Researcher: The target is a DUF1795 domain-containing protein from Enterobacterales, with this sequence: MNNRLICLEGTLDFKEEIRTQSINIVSFRQGQQITISHERLPAGRTFAQQLSVQLDAAQKDFNQFSFVKMDELNEGDMFADTIQIIFTFITGTGQKVWQVTFASCLNGNEIINFTSVYPDKESMRKEISRLRHCVTHFVVSTDA

The starting binder is a nanobody, numbered sequentially rather than by an antibody scheme: EVQLVESGGGLVQAGGSLRLSCVASGINLGSDLLAWYRQPPGNERDWVATIDRDSPFYADSVKGRFTVSRDNAKNTLYLQMNSLEPEDTATYYCWDGNHKIWGQGTLVTVSS

Co-folded model of the target and the binder:
């Protein structure tokens, strides 16, 4: 039974089965922040099926969603699979932005999403290597 | 003996139409993340279209001209290509994101 939350600060047990999600935000002196989210896949759901759910939600929820690119990448030593997804949408202030997500599968049942949102295509092109660095240099903690 | 096999490529004049088929064997095509890519001669492979369940997505260069669809009964992914331009000349590949497999490709040549 999966009933334990494990986080940086410690652990917490529940009397019932749980699902957990975590989010880290990395900010830099210059350039766009990186959002790192982690979630465990529901039982029986594949990586591709979860990405499908996320894309459906984005298409429904984002204003003027426009899909730009999806590429399978052989990135990083720790991930079984990584898919780069790029789409655009219009923000609440009317600005068109580019969202890049590297969705990476760990152990067949976990997804780690590395996401940045760029104000224009030029900044995306200049900064995307910073985001890709996360995928290629991620190391799973063994001390928890 | 799991494979995807594309067909329907060929030579066509600008303005013409072709329909590509990608038939899966040894697996059933899923409903999620099925895509077409193309590789122009001497260039990198480019994303063309994805169908995710019932939602199609297209690269800007083909939007309005190409239609991706799937027929589960025939285990086949399709790409309907209309108003073809010389820039559409490429080898077209299908991709199954759930099984992580690629087809062998089918060549489309669009003459001016």
């Amino acid at each position: 039974m999966n009933n334990r939350l494990i986080c940086l600060e410690g652990t917490l047990d529940f009397k019932e089965e749980i699902r957990t999600q975590s989010i880290n935000i990395v900010s830099f002196r210059q350039g766009q922040q990186i959002t790192i989210s982690h979630e465990r896949l529901p039982a029986g759901r594949t990586f591709a099926q979860q990405l499908s759910v996320q894309l459906d939600a984005a298409q429904k929820d984002f204003n003027q969603f426009s899909f730009v690119k999806m590429d399978e990448l052989n990135e990083g030593d720790m991930f079984a699979d990584t898919i780069q997804i790029i789409f655009t949408f219009i923000t609440g202030t009317g600005q068109k932005v580019w969202q890049v997500t590297f969705a990476s599968c760990l152990n067949g049942n976990e997804i780690i999403n590395f996401t940045s949102v760029y104000p224009d295509k030029e900044s995306m092109r200049k900064e995307i290597s910073r985001l890709r660095h996360c995928v290629t240099h991620f190391v799973v903690s063994t001390d928890a | 003996e799991v494979q995807l096999v594309e067909s329907g490529g060929g030579l066509v004049q600008a303005g013409g139409s072709l329909r590509l088929s990608c038939v899966a064997s040894g697996i059933n095509l899923g409903s999620d993340l099925l895509a077409w890519y193309r590789q122009p001669p001497g260039n990198e492979r480019d994303w063309v279209a994805t169908i995710d369940r019932d939602s199609p997505f297209y690269a800007d260069s083909v939007k309005g001209r190409f239609t991706v669809s799937r027929d589960n009964a025939k285990n086949t992914l399709y790409l309907q290509m209309n108003s073809l331009e010389p820039e559409d000349t490429a080898t077209y590949y299908c991709w199954d994101g759930n099984h992580k497999i690629w087809g062998q490709g089918t060549l489309v040549t669009v003459s001016s």

How does it sit?

Modeller: All structures and binding outcomes here are computed, and none is measured. The nanobody lies across a target helix and a neighbouring strand. In CDR1, D32 contacts the helix at Q49 and S52, while L33 rests against A48, L51 and the strand's M70. In CDR2, T50 touches M70, and D52, R53, S55 and F57 follow the helix from the target's S52 to Q59.

Framework residues meet the strand: Y37 hydrogen-bonds to the M70 backbone, and W47 lies over F67, V68 and K69. From CDR3, W95 covers M70, E72 and I83, N98 reaches T46 and A48, and K100 forms salt bridges with E72 and D81.

Researcher: What happens with L33T in CDR1 and T50V in CDR2?

Modeller: This variant is predicted to impair binding. Both original residues touch the target's M70, and with the substitutions no reliable pose emerges. Threonine is shorter and more polar than leucine, while valine removes the hydroxyl at position 50. Either could matter, and we keep the starting design as the baseline.

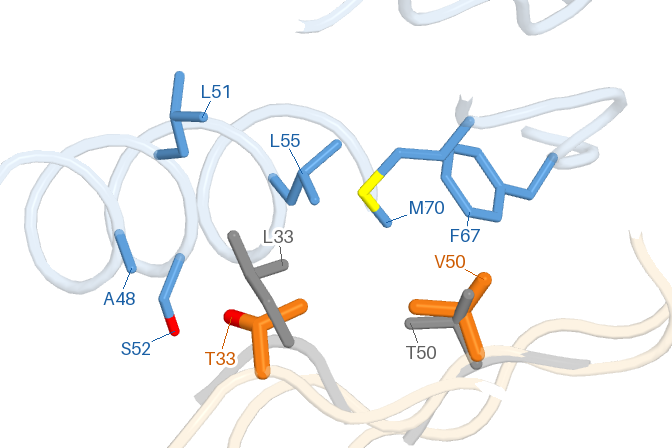
L33T and T50V, laid onto the earlier pose near the target's A48, L51 and M70, with old side chains gray, new ones orange and target residues blue. Dashes in these pictures mark polar contacts in a single prediction; some don't hold up in repeat predictions, and the text doesn't count them.

Researcher: And F57L, in CDR2?

Modeller: It is predicted to be damaging. The binder's F57 lies against the target's Q59, F65 and F67, whereas the leucine variant has no dependable placement. Leucine is still hydrophobic, but probably lacks the broad, flat face that suits those aromatic neighbours.

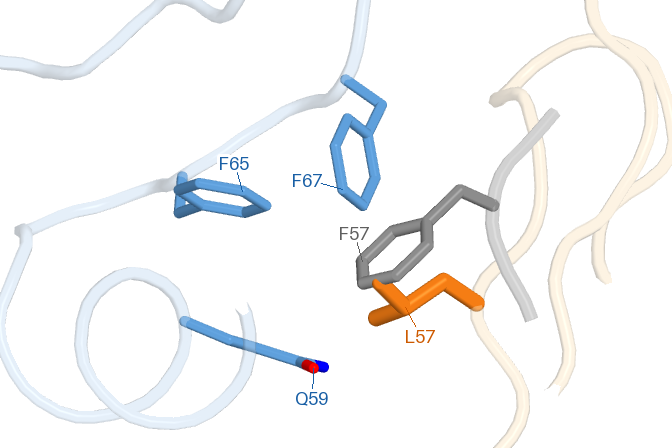
F57L with the target's Q59, F65 and F67.

Researcher: What about R53L with S55Y, both in CDR2?

Modeller: Together they are predicted to impair binding severely. R53 hydrogen-bonds to the target's S52 and pairs with its D56, and the binder's S55 hydrogen-bonds to Q59. Leucine offers no polar side-chain group, and tyrosine may crowd the helix. The variant's pose is uncertain, and neither substitution can be singled out.

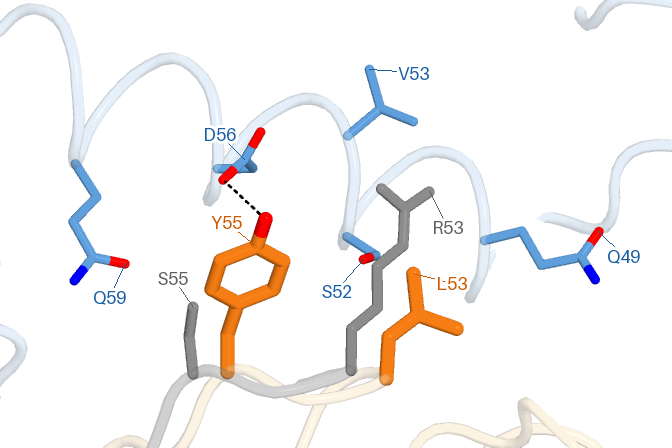
R53L and S55Y beside the target's S52, D56 and Q59.

Researcher: How does L33F fare?

Modeller: The prediction is that it impairs binding. Leucine fits among the target's A48, L51 and M70, but phenylalanine yields no trustworthy arrangement. A rigid ring may be too bulky for this space between helix and strand.

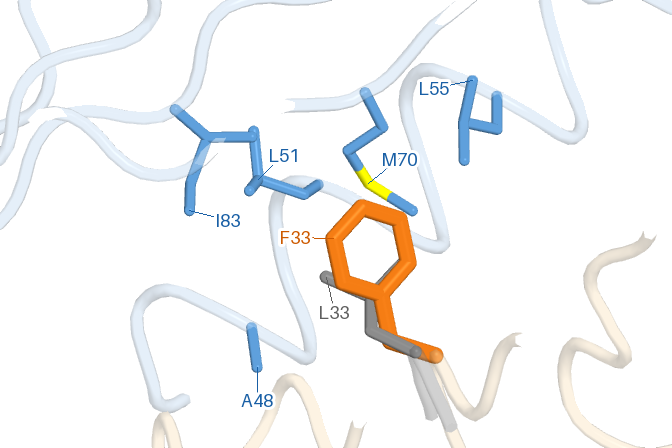
L33F among the target's A48, L51, L55, M70 and I83.

Researcher: Suppose we combine L33V and R53M.

Modeller: That is predicted to be highly damaging, with no settled pose. Valine has less reach toward the target's L51 and M70, and methionine cannot reproduce arginine's salt bridge to D56. Both losses are plausible, though their shares are unknown.

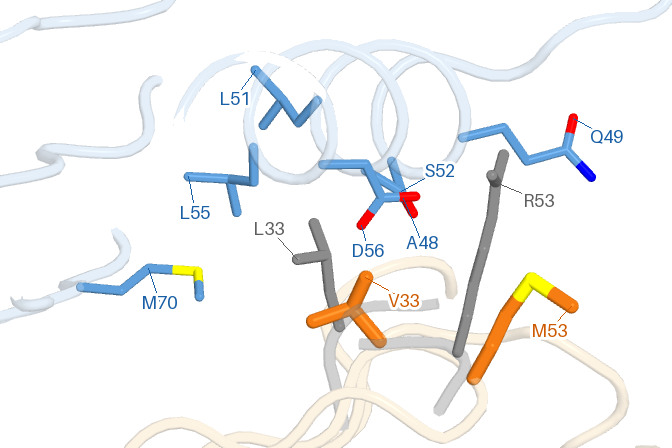
L33V and R53M, laid onto the earlier pose near the target's L51, S52, D56 and M70.

Researcher: And L33S alone?

Modeller: Serine is predicted to impair binding greatly. The variant cannot be placed with confidence, and a small polar side chain would presumably leave the target's A48, L51 and M70 poorly covered. With the phenylalanine result, this suggests that both size and hydrophobicity count here.

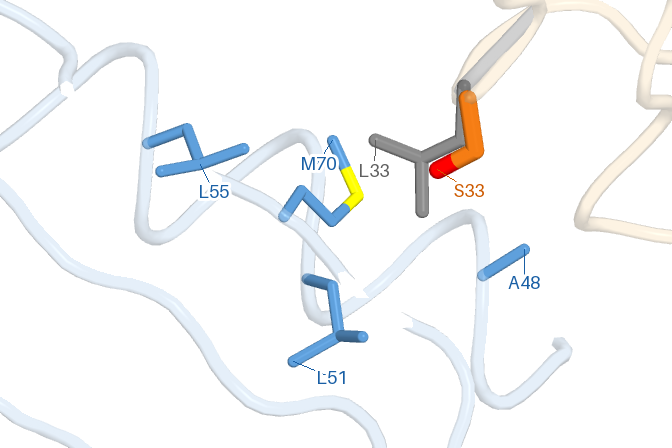
L33S, laid onto the earlier pose by the target's A48, L51, L55 and M70.

Researcher: What do S55N and F57W do in CDR2?

Modeller: They are predicted to improve binding, and this variant becomes the baseline. Tryptophan keeps phenylalanine's contacts with the target's Q59, F65 and F67. Asparagine gives up serine's hydrogen bond to Q59 and only grazes D56 and Q59. A larger aromatic surface is a reasonable explanation, consistent with the leucine result, but neither substitution appears alone.

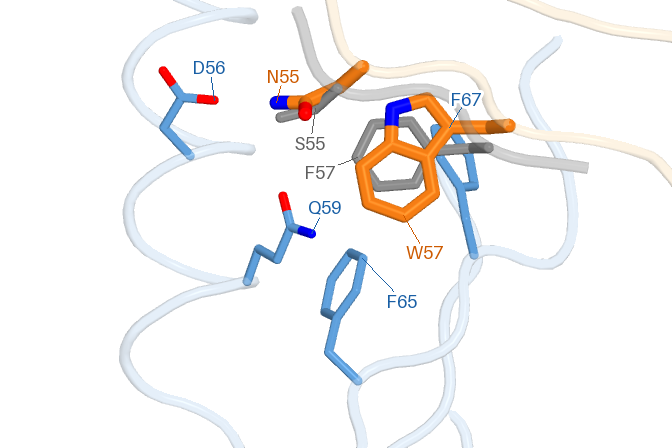
S55N and F57W with the target's D56, Q59, F65 and F67.

Researcher: On that baseline, what about L33F with K100H in CDR3?

Modeller: The pair is predicted to be very damaging, and its pose is unresolved. In this baseline, K100 rests against the target's D81 without its earlier salt bridges. Histidine is shorter and mostly uncharged, so it may suit that acidic area poorly, while phenylalanine again disturbs the position facing L51 and M70.

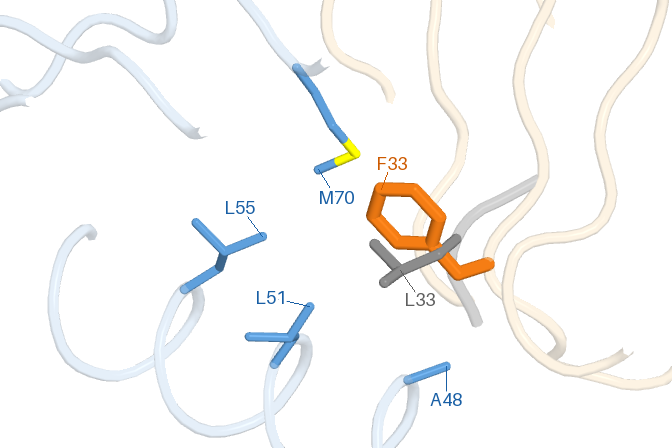
L33F, laid onto the earlier pose near the target's A48, L51, L55 and M70.

Researcher: And L33F by itself on the same baseline?

Modeller: It too is predicted to impair binding severely. No convincing pose replaces leucine's fit against the target's A48, L51 and M70. Phenylalanine is therefore enough for a large loss, and the previous variant says little about histidine.

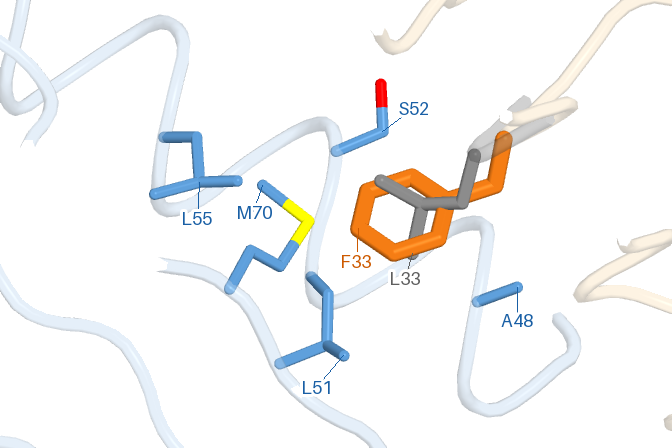
L33F beside the target's A48, L51, S52, L55 and M70.

Researcher: What comes of G97I and K100N, both in CDR3?

Modeller: They are predicted to be strongly damaging. G97 only brushes the target's A48, and K100 contacts D81; the variant has no reliable binding geometry. Isoleucine could crowd the helix or restrict a loop shape that glycine allows, and asparagine removes a positive charge near acidic residues. These effects cannot be separated.

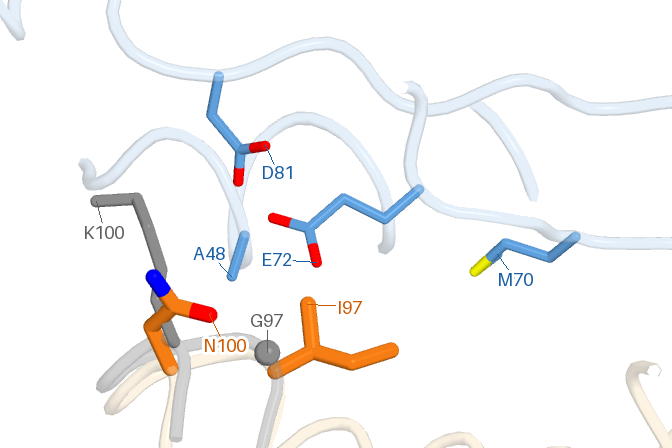
G97I and K100N near the target's A48, M70, E72 and D81.

Researcher: How about R53K with K100R?

Modeller: This combination is predicted to impair binding, although both charges are preserved. Its pose is too uncertain to show what becomes of the contacts from R53 to the target's S52 and D56, or from position 100 to D81. Lysine and arginine differ in reach and hydrogen-bonding geometry, which could matter at either site.

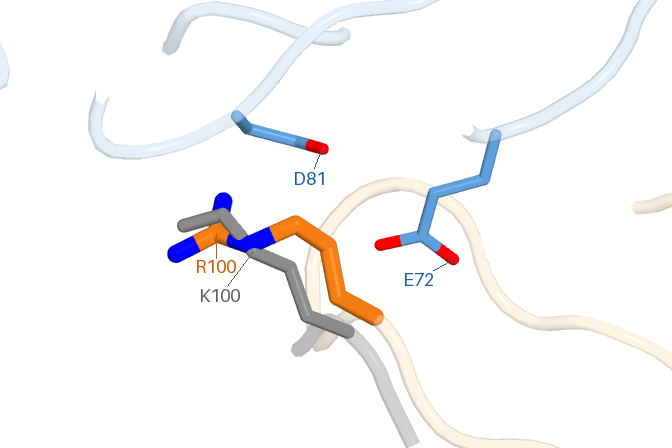
K100R with the target's E72 and D81.

Researcher: And K100R alone?

Modeller: That is predicted to be advantageous, so it joins the baseline. Where lysine only rests on the target's D81, arginine packs against E72, D81 and I83 and forms salt bridges with both acids. Its broad charged end seems well suited to spanning them. The comparison also points to R53K as the harmful substitution in the preceding pair.

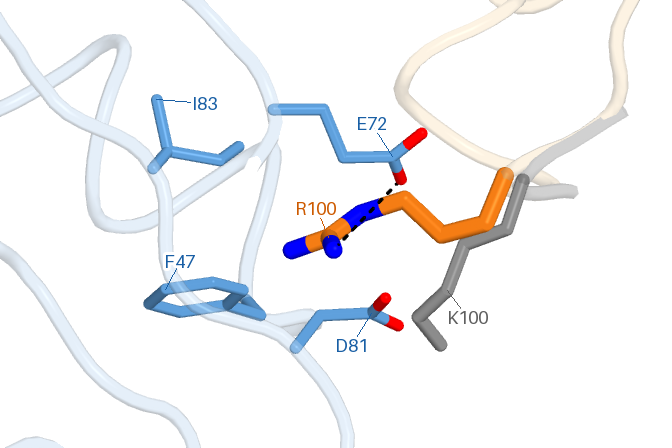
K100R among the target's F47, E72, D81 and I83.

Researcher: What about D52S and D54L in CDR2?

Modeller: They are predicted to improve binding greatly, and both carry forward. The binder's D52 contacts the target's S52 but sits close to the like-charged D56. Serine at that position hydrogen-bonds to D56 instead. The binder's D54 has no lasting contact, whereas leucine leans on D56 and hydrogen-bonds to it through the backbone.

The neighbours adjust too. The backbones of D32 and R53 gain hydrogen bonds to the target's S52, and L33 trades contact with A48 for that same serine. R53 loses its salt bridge to D56, so that pairing is evidently dispensable here. Removing negative charge near D56 probably helps, though the credit belongs to the pair.

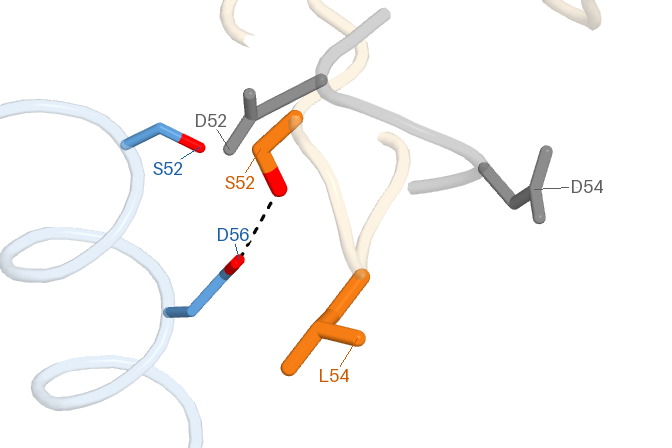
D52S and D54L with the target's S52 and D56.

Researcher: What does L54Y do from there?

Modeller: It is predicted to be tolerated, with essentially no change, and the baseline keeps leucine. Tyrosine still lies against the target's D56, although the backbone hydrogen bonds from position 54 to D56 and from R53 to the target's S52 disappear. The contacts do not explain why those losses cost so little.

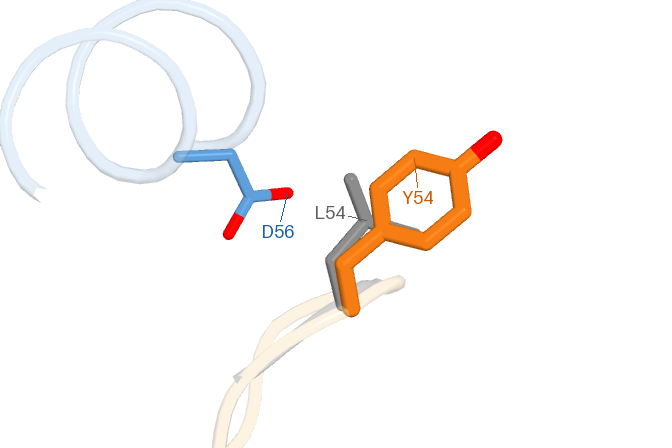
L54Y beside the target's D56.

Researcher: And T50Y, in CDR2?

Modeller: Tyrosine there is predicted to be highly damaging. Threonine touches only the target's M70, while the ring also reaches L55 and F67. However, the backbones of D32 and R53 lose their hydrogen bonds to the target's S52, which D32 now contacts through its side chain, and L33 shifts from that serine back to A48. The added bulk seems to displace the loops from their preferred fit on the helix.

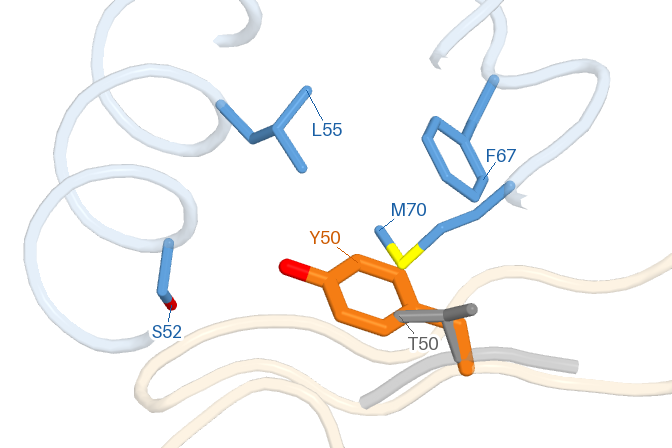
T50Y with the target's S52, L55, F67 and M70.

Researcher: Which design is best overall?

Modeller: The baseline carrying D52S, D54L, S55N, F57W and K100R. It has a confident modelled interface and is predicted to bind far better than the start. Its sequence is: EVQLVESGGGLVQAGGSLRLSCVASGINLGSDLLAWYRQPPGNERDWVATISRLNPWYADSVKGRFTVSRDNAKNTLYLQMNSLEPEDTATYYCWDGNHRIWGQGTLVTVSS

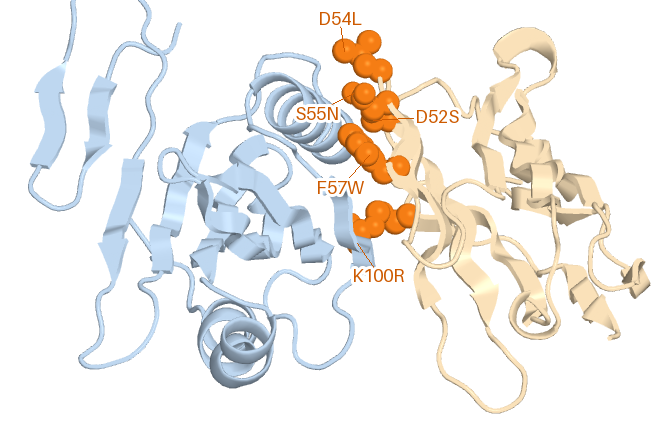
The whole final complex, with the target pale blue, the binder pale orange and the side chains that differ from the start as orange spheres.

Researcher: What does this target want from a binder?

Modeller: The predictions favor a fitted hydrophobic centre with polar contacts around it. On the binder, that means leucine at 33 against the target's L51 and M70, a small residue such as threonine at 50, and a large aromatic at 57 against L55, F65 and F67. Y37, W47 and W95 support the interface along the strand, although no variant tests them.

Near the target's D56, the predictions favor neutral hydrogen-bonding side chains, such as the binder's S52 and N55, with leucine or tyrosine at 54. Arginine is preferred at 100, facing E72 and D81, and is worth keeping at 53, even though its final contact is through the backbone. They argue against acidic residues near D56, smaller or aromatic replacements for L33, shrinking position 57, and a bulky ring at 50, even one that touches more of the target.